# Editing a nanobody against a TLDc domain-containing protein

Target, a TLDc domain-containing protein from Ovalentaria (possibly one domain of it): IILSHLLIASTNKLFFFQVFGAFCSDPFRVSKYCYGTGETFLFSFNPDFQQYRWSGENSYFVSGNWESLQIGGGGGGFALWLDADLYHGASFSCPTFHNAPLSTHEDFIVQDVEVWTVQN

Starting nanobody, numbered sequentially along the chain: QWQLVESGGGLVQAGGSLRLSCTASGFTYGIALMGWYRQTAGNEREWVAFIISSGRAGYADSVKGRFTISRDNAKNTVYLQMNSLKPEDTAVYYCATVAFERGPSRRLEMYWGQGTPVTVSS

Structure prediction before any mutation:
């Protein structure tokens, strides 16, 4: 069974309902090394739908450790970061996806996280 | 092949109510989000509401308190209950869904219905 994951996060920033996330071709896991493939992409609804595919500039798709999950990298930035408790997060532009920040503010409080497995 | 089938539009007096529905089919890899946009002549489509699979919903400020979005996951159907309608709500309403495109380059795409006209007369 090949499992892909769709992460959907929402925030409770006082004035906006925000939904954003990422698709990763690999299950999220703890690893010493970055993982994922160029199929990895980001999306947001603020409130327009935007999608950010791989730029081709690096391969820093996903990095997970016991303290956090990070998607994207390079240039001192990352596209999406979530702490281990799924309570705090951050989003910046980064070279991996040439993305705009996914959230209105760089730091955010997570309200909900959904993780879907895609087997087909 | 996918379909989005909208219904429930029409003509209604100000202060009245309408219920829009949209049934999605043919989205083999699942539907991430469903929602509604609307468009008046000469303007770009404007977001109205979204709902995710857990039932959490978001609304544009112009419709909060008057519109309610709901979802029947078993039927892949989204509903928009529109109450206290105003002439400003006159528009073509589009069902929208975000779902995976099938193929070797998997990606999320936004899919649109044909639109259903709503006219609110004073």
């Amino acid at each position: 069974i090949i499992l892909s994951h769709l992460l959907i996060a929402s925030t409770n920033k006082l004035f906006f309902f925000q939904v954003f996330g990422a698709f990763c071709s690999d299950p999220f896991r703890v690893s010493k090394y970055c993982y994922g493939t160029g199929e990895t992409f980001l999306f947001s609804f603020n409130p327009d739908f935007q999608q950010y595919r791989w730029s081709g500039e690096n391969s820093y798709f996903v990095s997970g450790n016991w303290e956090s999950l990070q998607i994207g990298g390079g240039g001192g930035g990352f596209a999406l970061w979530l702490d281990a408790d799924l309570y705090h997060g951050a989003s910046f532009s980064c070279p991996t996806f040439h993305n705009a920040p996914l959230s209105t503010h760089e730091d955010f409080i997570v309200q909900d996280v959904e993780v879907w497995t895609v087997q087909n | 092949q996918w379909q989005l089938v909208e219904s429930g539009g029409g003509l209604v007096q100000a202060g009245g109510s309408l219920r829009l529905s949209c049934t999605a089919s043919g989205f083999t890899y699942g539907i991430a989000l469903m929602g509604w946009y609307r468009q008046t002549a000469g303007n770009e489509r404007e977001w109205v509401a979204f709902i995710i699979s857990s039932g959490r919903a978001g609304y544009a400020d112009s419709v909060k308190g008057r519109f309610t979005i709901s979802r029947d996951n078993a039927k892949n159907t989204v509903y928009l209950q529109m109450n206290s309608l105003k002439p400003e709500d006159t528009a073509v309403y589009y069902c929208a869904t975000v779902a995976f495109e099938r193929g070797p380059s998997r990606r999320l795409e936004m899919y649109w219905g044909q639109g259903t006209p709503v006219t609110v007369s004073s």

All structures and binding effects described here are computed, not measured.

## Candidate 1: R56S

Q: Binder Arg56, in CDR2, lies against target Phe17, Gln111 and Asp112, forming a salt bridge with the aspartate. What does serine do here?

A: It ranks better, and R56S is kept. Ser56 still touches Phe17 and hydrogen-bonds to Gln111 and Asp112, while binder Ser54 also bonds to Asp112. A short hydroxyl side chain seems to fit this polar patch better than a long, charged one.

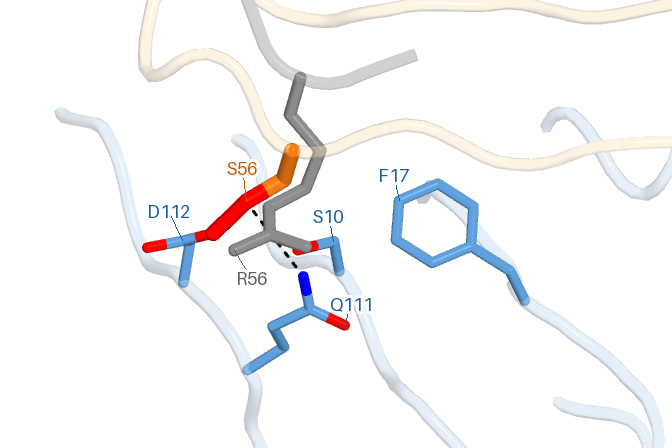
R56S beside target Ser10, Phe17, Gln111 and Asp112, with the old side chain gray, the new one orange and target residues blue. These views use one predicted model apiece and draw its polar contacts as dashes; the description keeps to bonds found in a majority of the models.

## Candidate 2: S53G

Q: Binder Ser53, in CDR2, hydrogen-bonds to target Glu114 through both backbone and side chain. How does glycine compare?

A: The ranking hardly moves, so Ser53 stays. Gly53 retains the backbone bond, although binder Ser54 loses its bond to target Asp112. The hydroxyl at 53 appears dispensable.

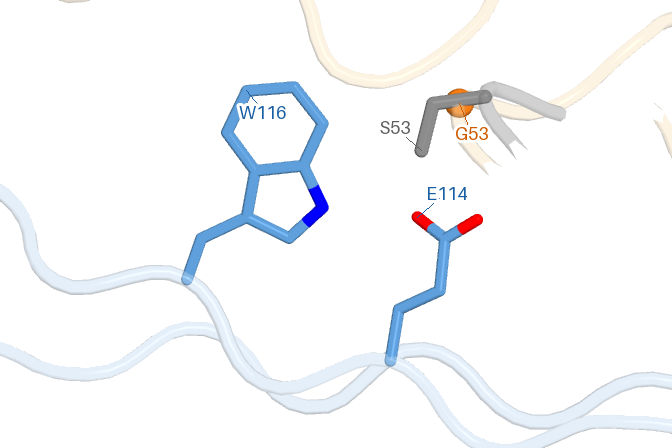
S53G with target Glu114 and Trp116.

## Candidate 3: R106Y

Q: In CDR3, binder Arg106 touches target Phe23, hydrogen-bonds to Ser4 and forms a salt bridge with Glu39. What follows from tyrosine?

A: A predicted gain, so R106Y is carried forward. Tyr106 rests against Phe23 and Glu39, and its backbone bonds to target Arg53. Binder Phe50 gains target Pro47, while binder Val98 loses target Phe49. Ring packing and the backbone bond may outweigh the lost charge pair.

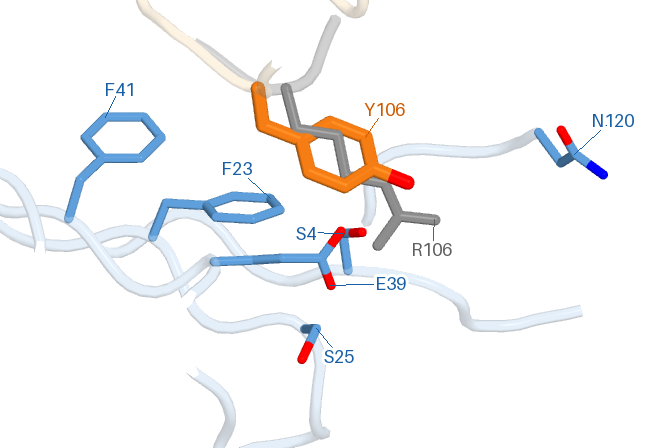
R106Y among target Ser4, Phe23, Glu39 and Phe41.

## Candidate 4: F50D

Q: Binder Phe50, in CDR2, sits against target Phe17, Phe45 and Pro47. How does aspartate fare?

A: It is predicted to destabilize the complex and is dropped. Asp50 only grazes Phe17. The likely cost is replacing a ring with a small, charged group that is poorly suited to nonpolar neighbors.

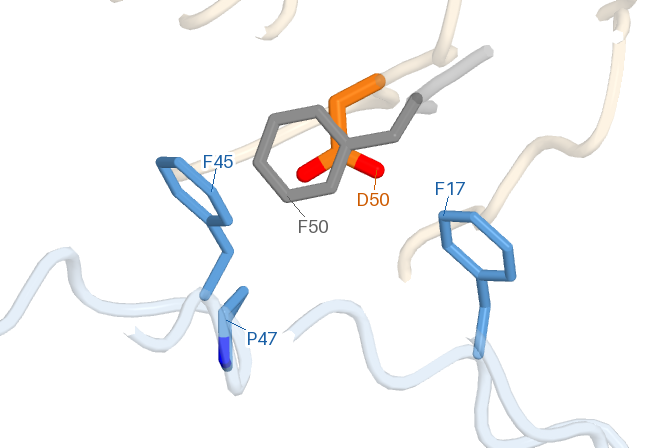
F50D facing target Phe17, Phe45 and Pro47.

## Candidate 5: Y29F

Q: Binder Tyr29, in CDR1, just brushes target Val118 and Gln119. What happens when phenylalanine removes its hydroxyl?

A: The candidate ranks about level, and Tyr29 remains. Phe29 brushes Val118, and binder Ser53 picks up target Trp116. The hydroxyl probably contributes little at this edge.

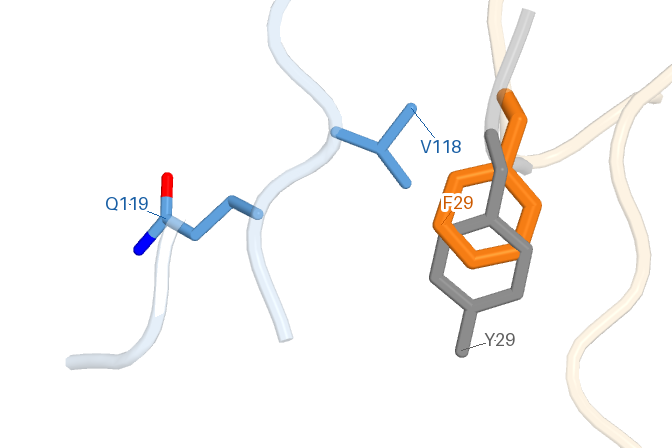
Y29F near target Val118 and Gln119.

## Candidate 6: F50W

Q: Binder Phe50 contacts target Phe17, Phe45 and Pro47. What about tryptophan in this CDR2 position?

A: Little change is predicted, so Phe50 stays. Trp50 keeps only Phe45, but contacts appear elsewhere, including binder Ile52 with target Leu7. Together with F50D, this suggests that a nonpolar ring matters more than its exact shape.

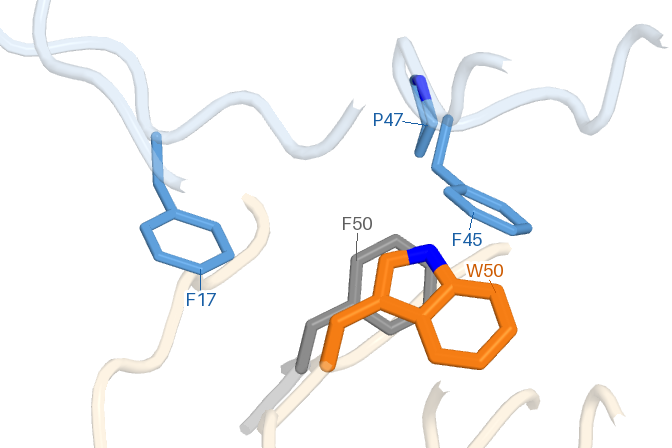
F50W facing target Phe17, Phe45 and Pro47.

## Candidate 7: F100W/Y106S

Q: In CDR3, binder Phe100 touches target Phe23 and Val118, while binder Tyr106 meets target Phe23, Glu39 and Arg53. What if they become tryptophan and serine?

A: The pair ranks worse and is discarded. Trp100 keeps the same partners. Ser106 retains Phe23 and the backbone bond to Arg53 but loses Glu39, and binder Phe50 loses target Phe45. Either the missing tyrosine ring or the added bulk at 100 could be responsible.

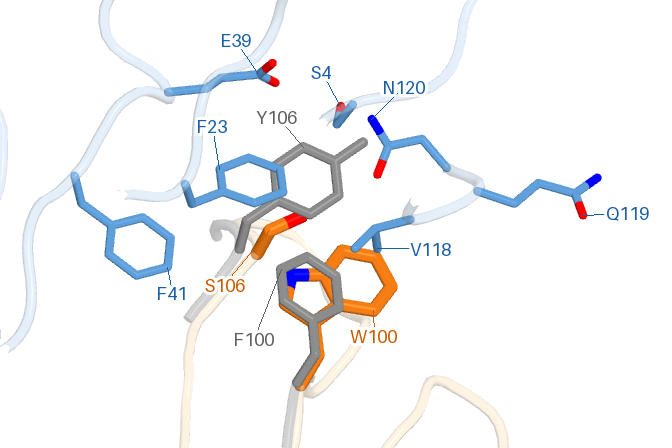
F100W/Y106S around target Phe23, Glu39, Phe41 and Val118.

## Candidate 8: I31F

Q: Binder Ile31, in CDR1, makes glancing contact with target Trp116. What does phenylalanine change?

A: The prediction is essentially unchanged, and the edit is not kept. Phe31 also only skims Trp116, so the rings apparently do not stack. Binder Tyr29 gains a hydrogen bond to the backbone of target Gln119, without evident benefit.

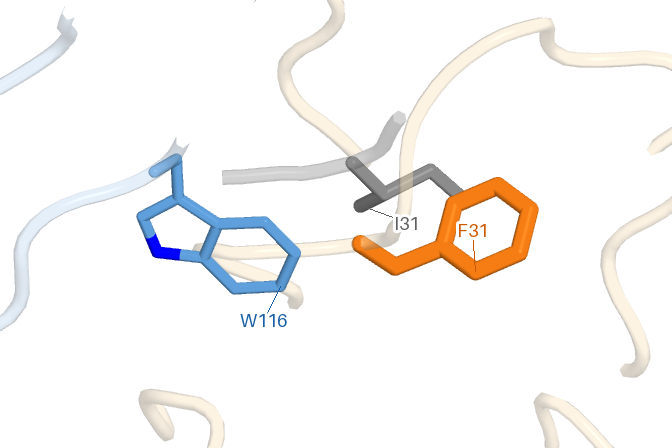
I31F near target Trp116.

## Candidate 9: S54K

Q: Binder Ser54, in CDR2, hydrogen-bonds to target Glu114 with its backbone and hydroxyl. How does lysine rank?

A: About the same, leaving Ser54 in place. Lys54 keeps the backbone bond, lies along target Asp112 and Glu114, and bonds to the backbone of target Val113. Binder Ser53 loses its side-chain bond to Glu114, so gains and losses may cancel.

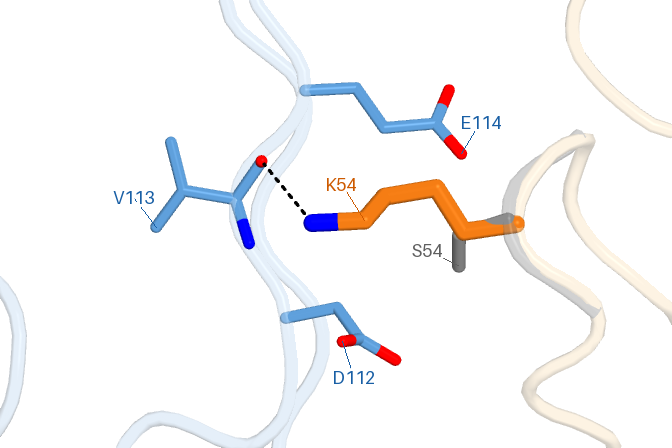
S54K alongside target Asp112, Val113 and Glu114.

## Candidate 10: L33F/S56M

Q: Binder Leu33, in CDR1, touches target Val19 and Phe45, and binder Ser56 hydrogen-bonds to target Gln111 and Asp112. What comes of phenylalanine at 33 with methionine at 56?

A: The result is a predicted loss, and neither edit is kept. Phe33 adds target Phe43, while Met56 trades the hydrogen bonds for packing against target Phe17 and Asp112. Binder Ser54 loses its backbone bond to target Glu114. Disrupted polar contacts are a plausible cause, though crowding by Phe33 could also contribute.

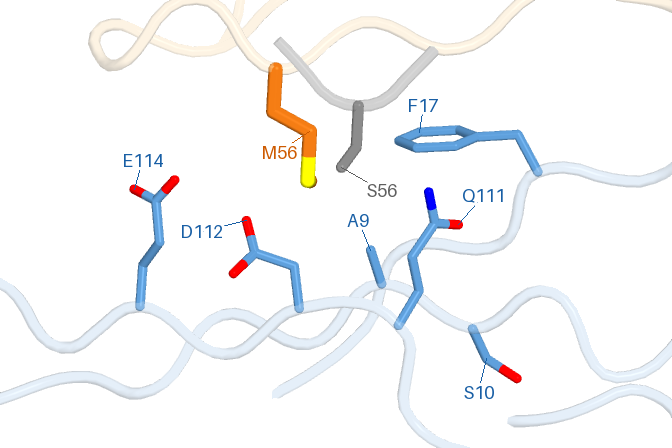
S56M beside target Phe17, Gln111, Asp112 and Glu114.

## Candidate 11: F100L/R107Y

Q: In CDR3, binder Phe100 rests on target Phe23 and Val118, and binder Arg107 lightly touches target Phe41, Gln51 and Arg53. How do leucine at 100 and tyrosine at 107 fare together?

A: They rank far better, and both join the best design so far. Leu100 keeps only Val118, and Tyr107 has the same faint contacts as the arginine. Binder Ser54, Val98 and Ser105 gain packing with target Glu114, Phe49 and Glu39, respectively, while binder Tyr106 loses Glu39.

Removing a positive charge near Arg53 may ease repulsion, or the smaller leucine may let the loop settle. Neither edit is tested alone, and the contacts do not fully explain so large a gain.

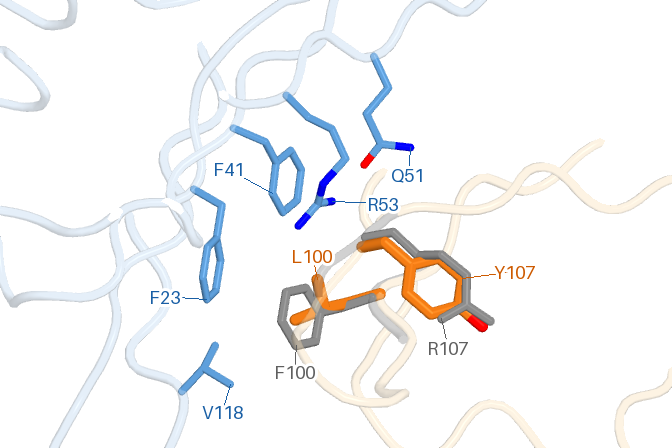
F100L/R107Y with target Phe23, Phe41, Gln51, Arg53 and Val118.

## Candidate 12: I31F

Q: Binder Ile31 still skims target Trp116. What does phenylalanine do with F100L/R107Y now present?

A: It ranks worse, so Ile31 stays. Phe31 has no lasting target contact. Among several shifts, binder Val98 loses target Phe49 and binder Tyr106 loses a bond to the backbone of target Gln119. Since this edit is neutral in candidate 8, its effect may be indirect and depend on the surrounding sequence.

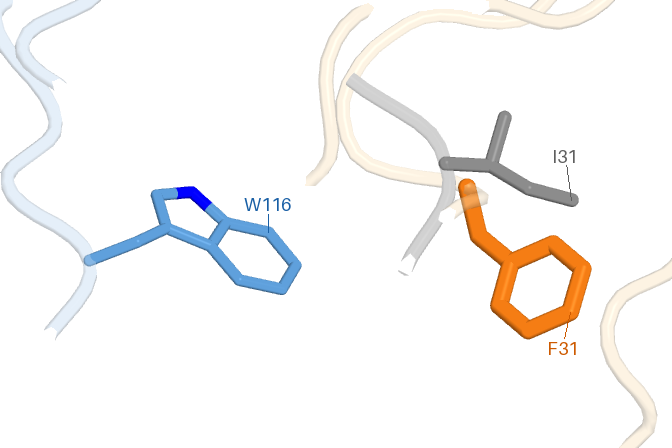
I31F and target Trp116.

## Candidate 13: L108V

Q: Binder Leu108, in CDR3, contacts target Phe41, Phe43 and Phe49, and its backbone bonds to target Gln51. What is the effect of valine?

A: The predicted loss is large, and Leu108 is retained. Val108 keeps all those partners, so they alone do not explain it. However, binder Leu33, Ser54 and Val98 lose packing with target Phe45, Glu114 and Phe49, respectively. Shorter and branched nearer the backbone, valine may fill the aromatic cluster poorly and shift the whole binder.

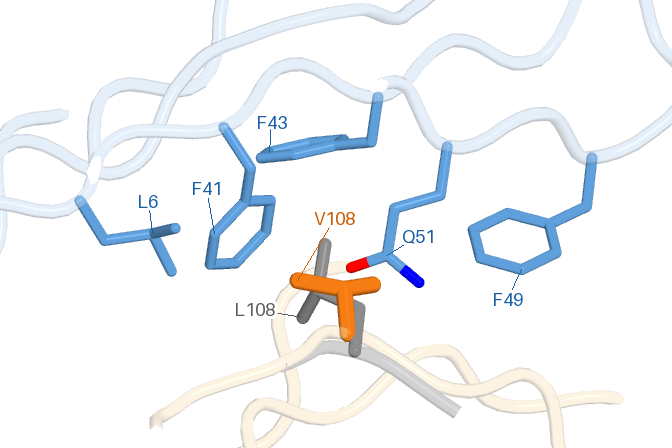
L108V among target Phe41, Phe43, Phe49 and Gln51.

## Candidate 14: G30V/V98W

Q: Binder Gly30, in CDR1, grazes target Trp116, and binder Val98, in CDR3, touches target Phe45 and Phe49. What if they become valine and tryptophan?

A: The ranking holds roughly steady, and neither is adopted. Val30 reaches target Leu6 and Trp116, while Trp98 keeps both phenylalanines. Losses elsewhere may offset the added packing, including binder Tyr37's bond to the backbone of target Pro47 and binder Met110's contact with Phe49.

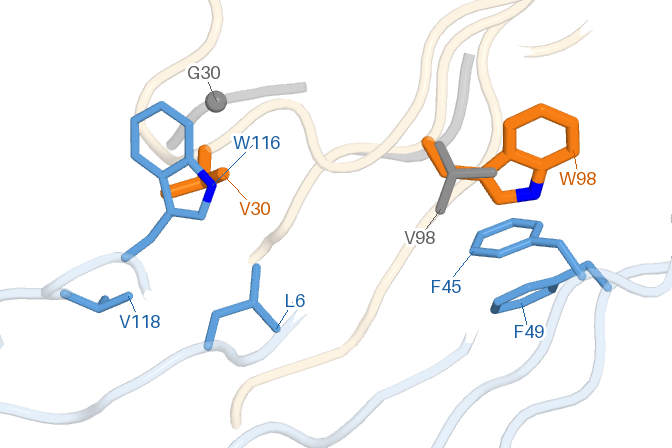
G30V/V98W with target Leu6, Phe45, Phe49 and Trp116.

## Candidate 15: I52T/R102K

Q: Binder Ile52, in CDR2, meets target Ile8 and Val19, while binder Arg102, in CDR3, brushes target Gln119 and Asn120. How do threonine and lysine compare?

A: No clear difference is predicted, and the pair is set aside. Thr52 keeps only Val19, Lys102 has no consistent partner, and binder Ser53 loses its backbone bond to target Glu114. Both positions seem tolerant, at least when edited together.

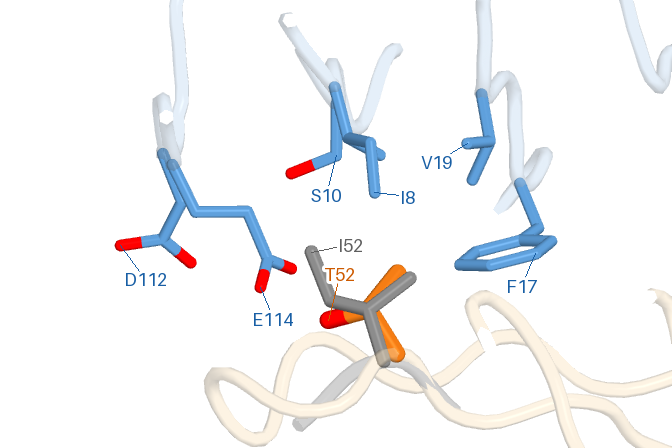
I52T near target Ile8, Val19 and Glu114.

## Candidate 16: G30I

Q: Binder Gly30 scarcely reaches target Trp116. What does isoleucine do in this CDR1 position?

A: It roughly ties with the best design so far and is not kept. Ile30 lies against target Leu6 and Trp116, while binder Ser53 loses its side-chain bond to target Glu114. As with Val30, extra packing here appears to bring no net benefit.

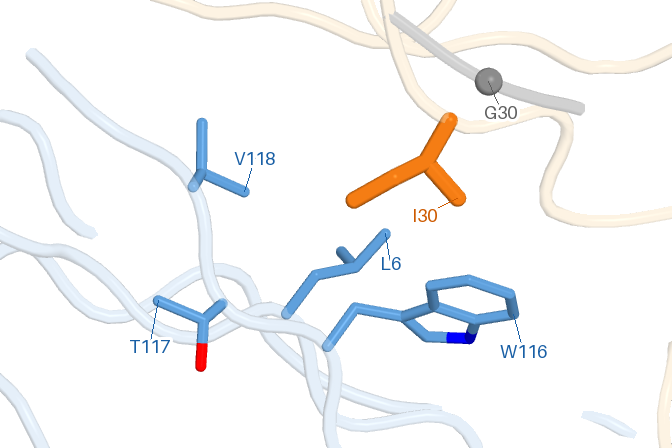
G30I beside target Leu6, Trp116, Thr117 and Val118.

## The final design: R56S/F100L/R106Y/R107Y

Candidate 11 is the overall best. It ranks far better than the start, and its interface is predicted with confidence.

Final sequence: QWQLVESGGGLVQAGGSLRLSCTASGFTYGIALMGWYRQTAGNEREWVAFIISSGSAGYADSVKGRFTISRDNAKNTVYLQMNSLKPEDTAVYYCATVALERGPSYYLEMYWGQGTPVTVSS

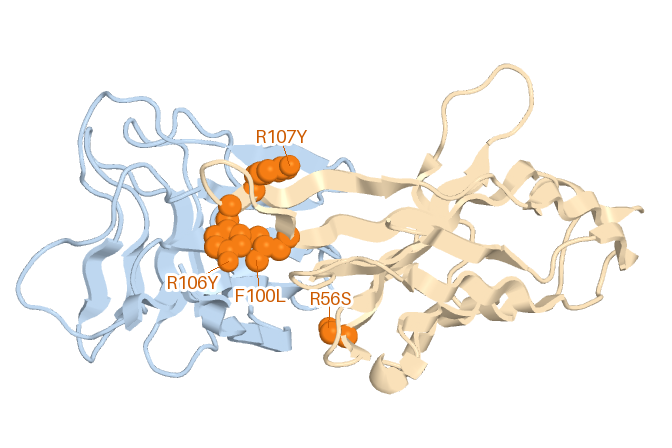
The final complex, with the target pale blue, the binder pale orange and side chains that differ from the start as orange spheres.

## What this target wants from a binder

The predictions favor nonpolar side chains over target Phe41, Phe43, Phe45, Pro47 and Phe49, supplied by binder Leu33, Trp47, Phe50, Val98, Leu108 and Met110. The clearest preferences are leucine at 108 and an aromatic ring at 50.

Beside target Ser10, Gln111, Asp112 and Glu114, they favor hydrogen bonds from binder positions 53, 54 and 56. Serine is preferred at 56, while the other two allow some variation. In CDR3, they favor binder Tyr106 against target Phe23 and Val118, along with binder Leu100 and Tyr107 as a pair.

They argue against aspartate at binder position 50, valine at 108, phenylalanine at 31 in the final sequence, and the pairs L33F/S56M and F100W/Y106S. Added bulk at binder position 30 makes more contact but brings no predicted gain.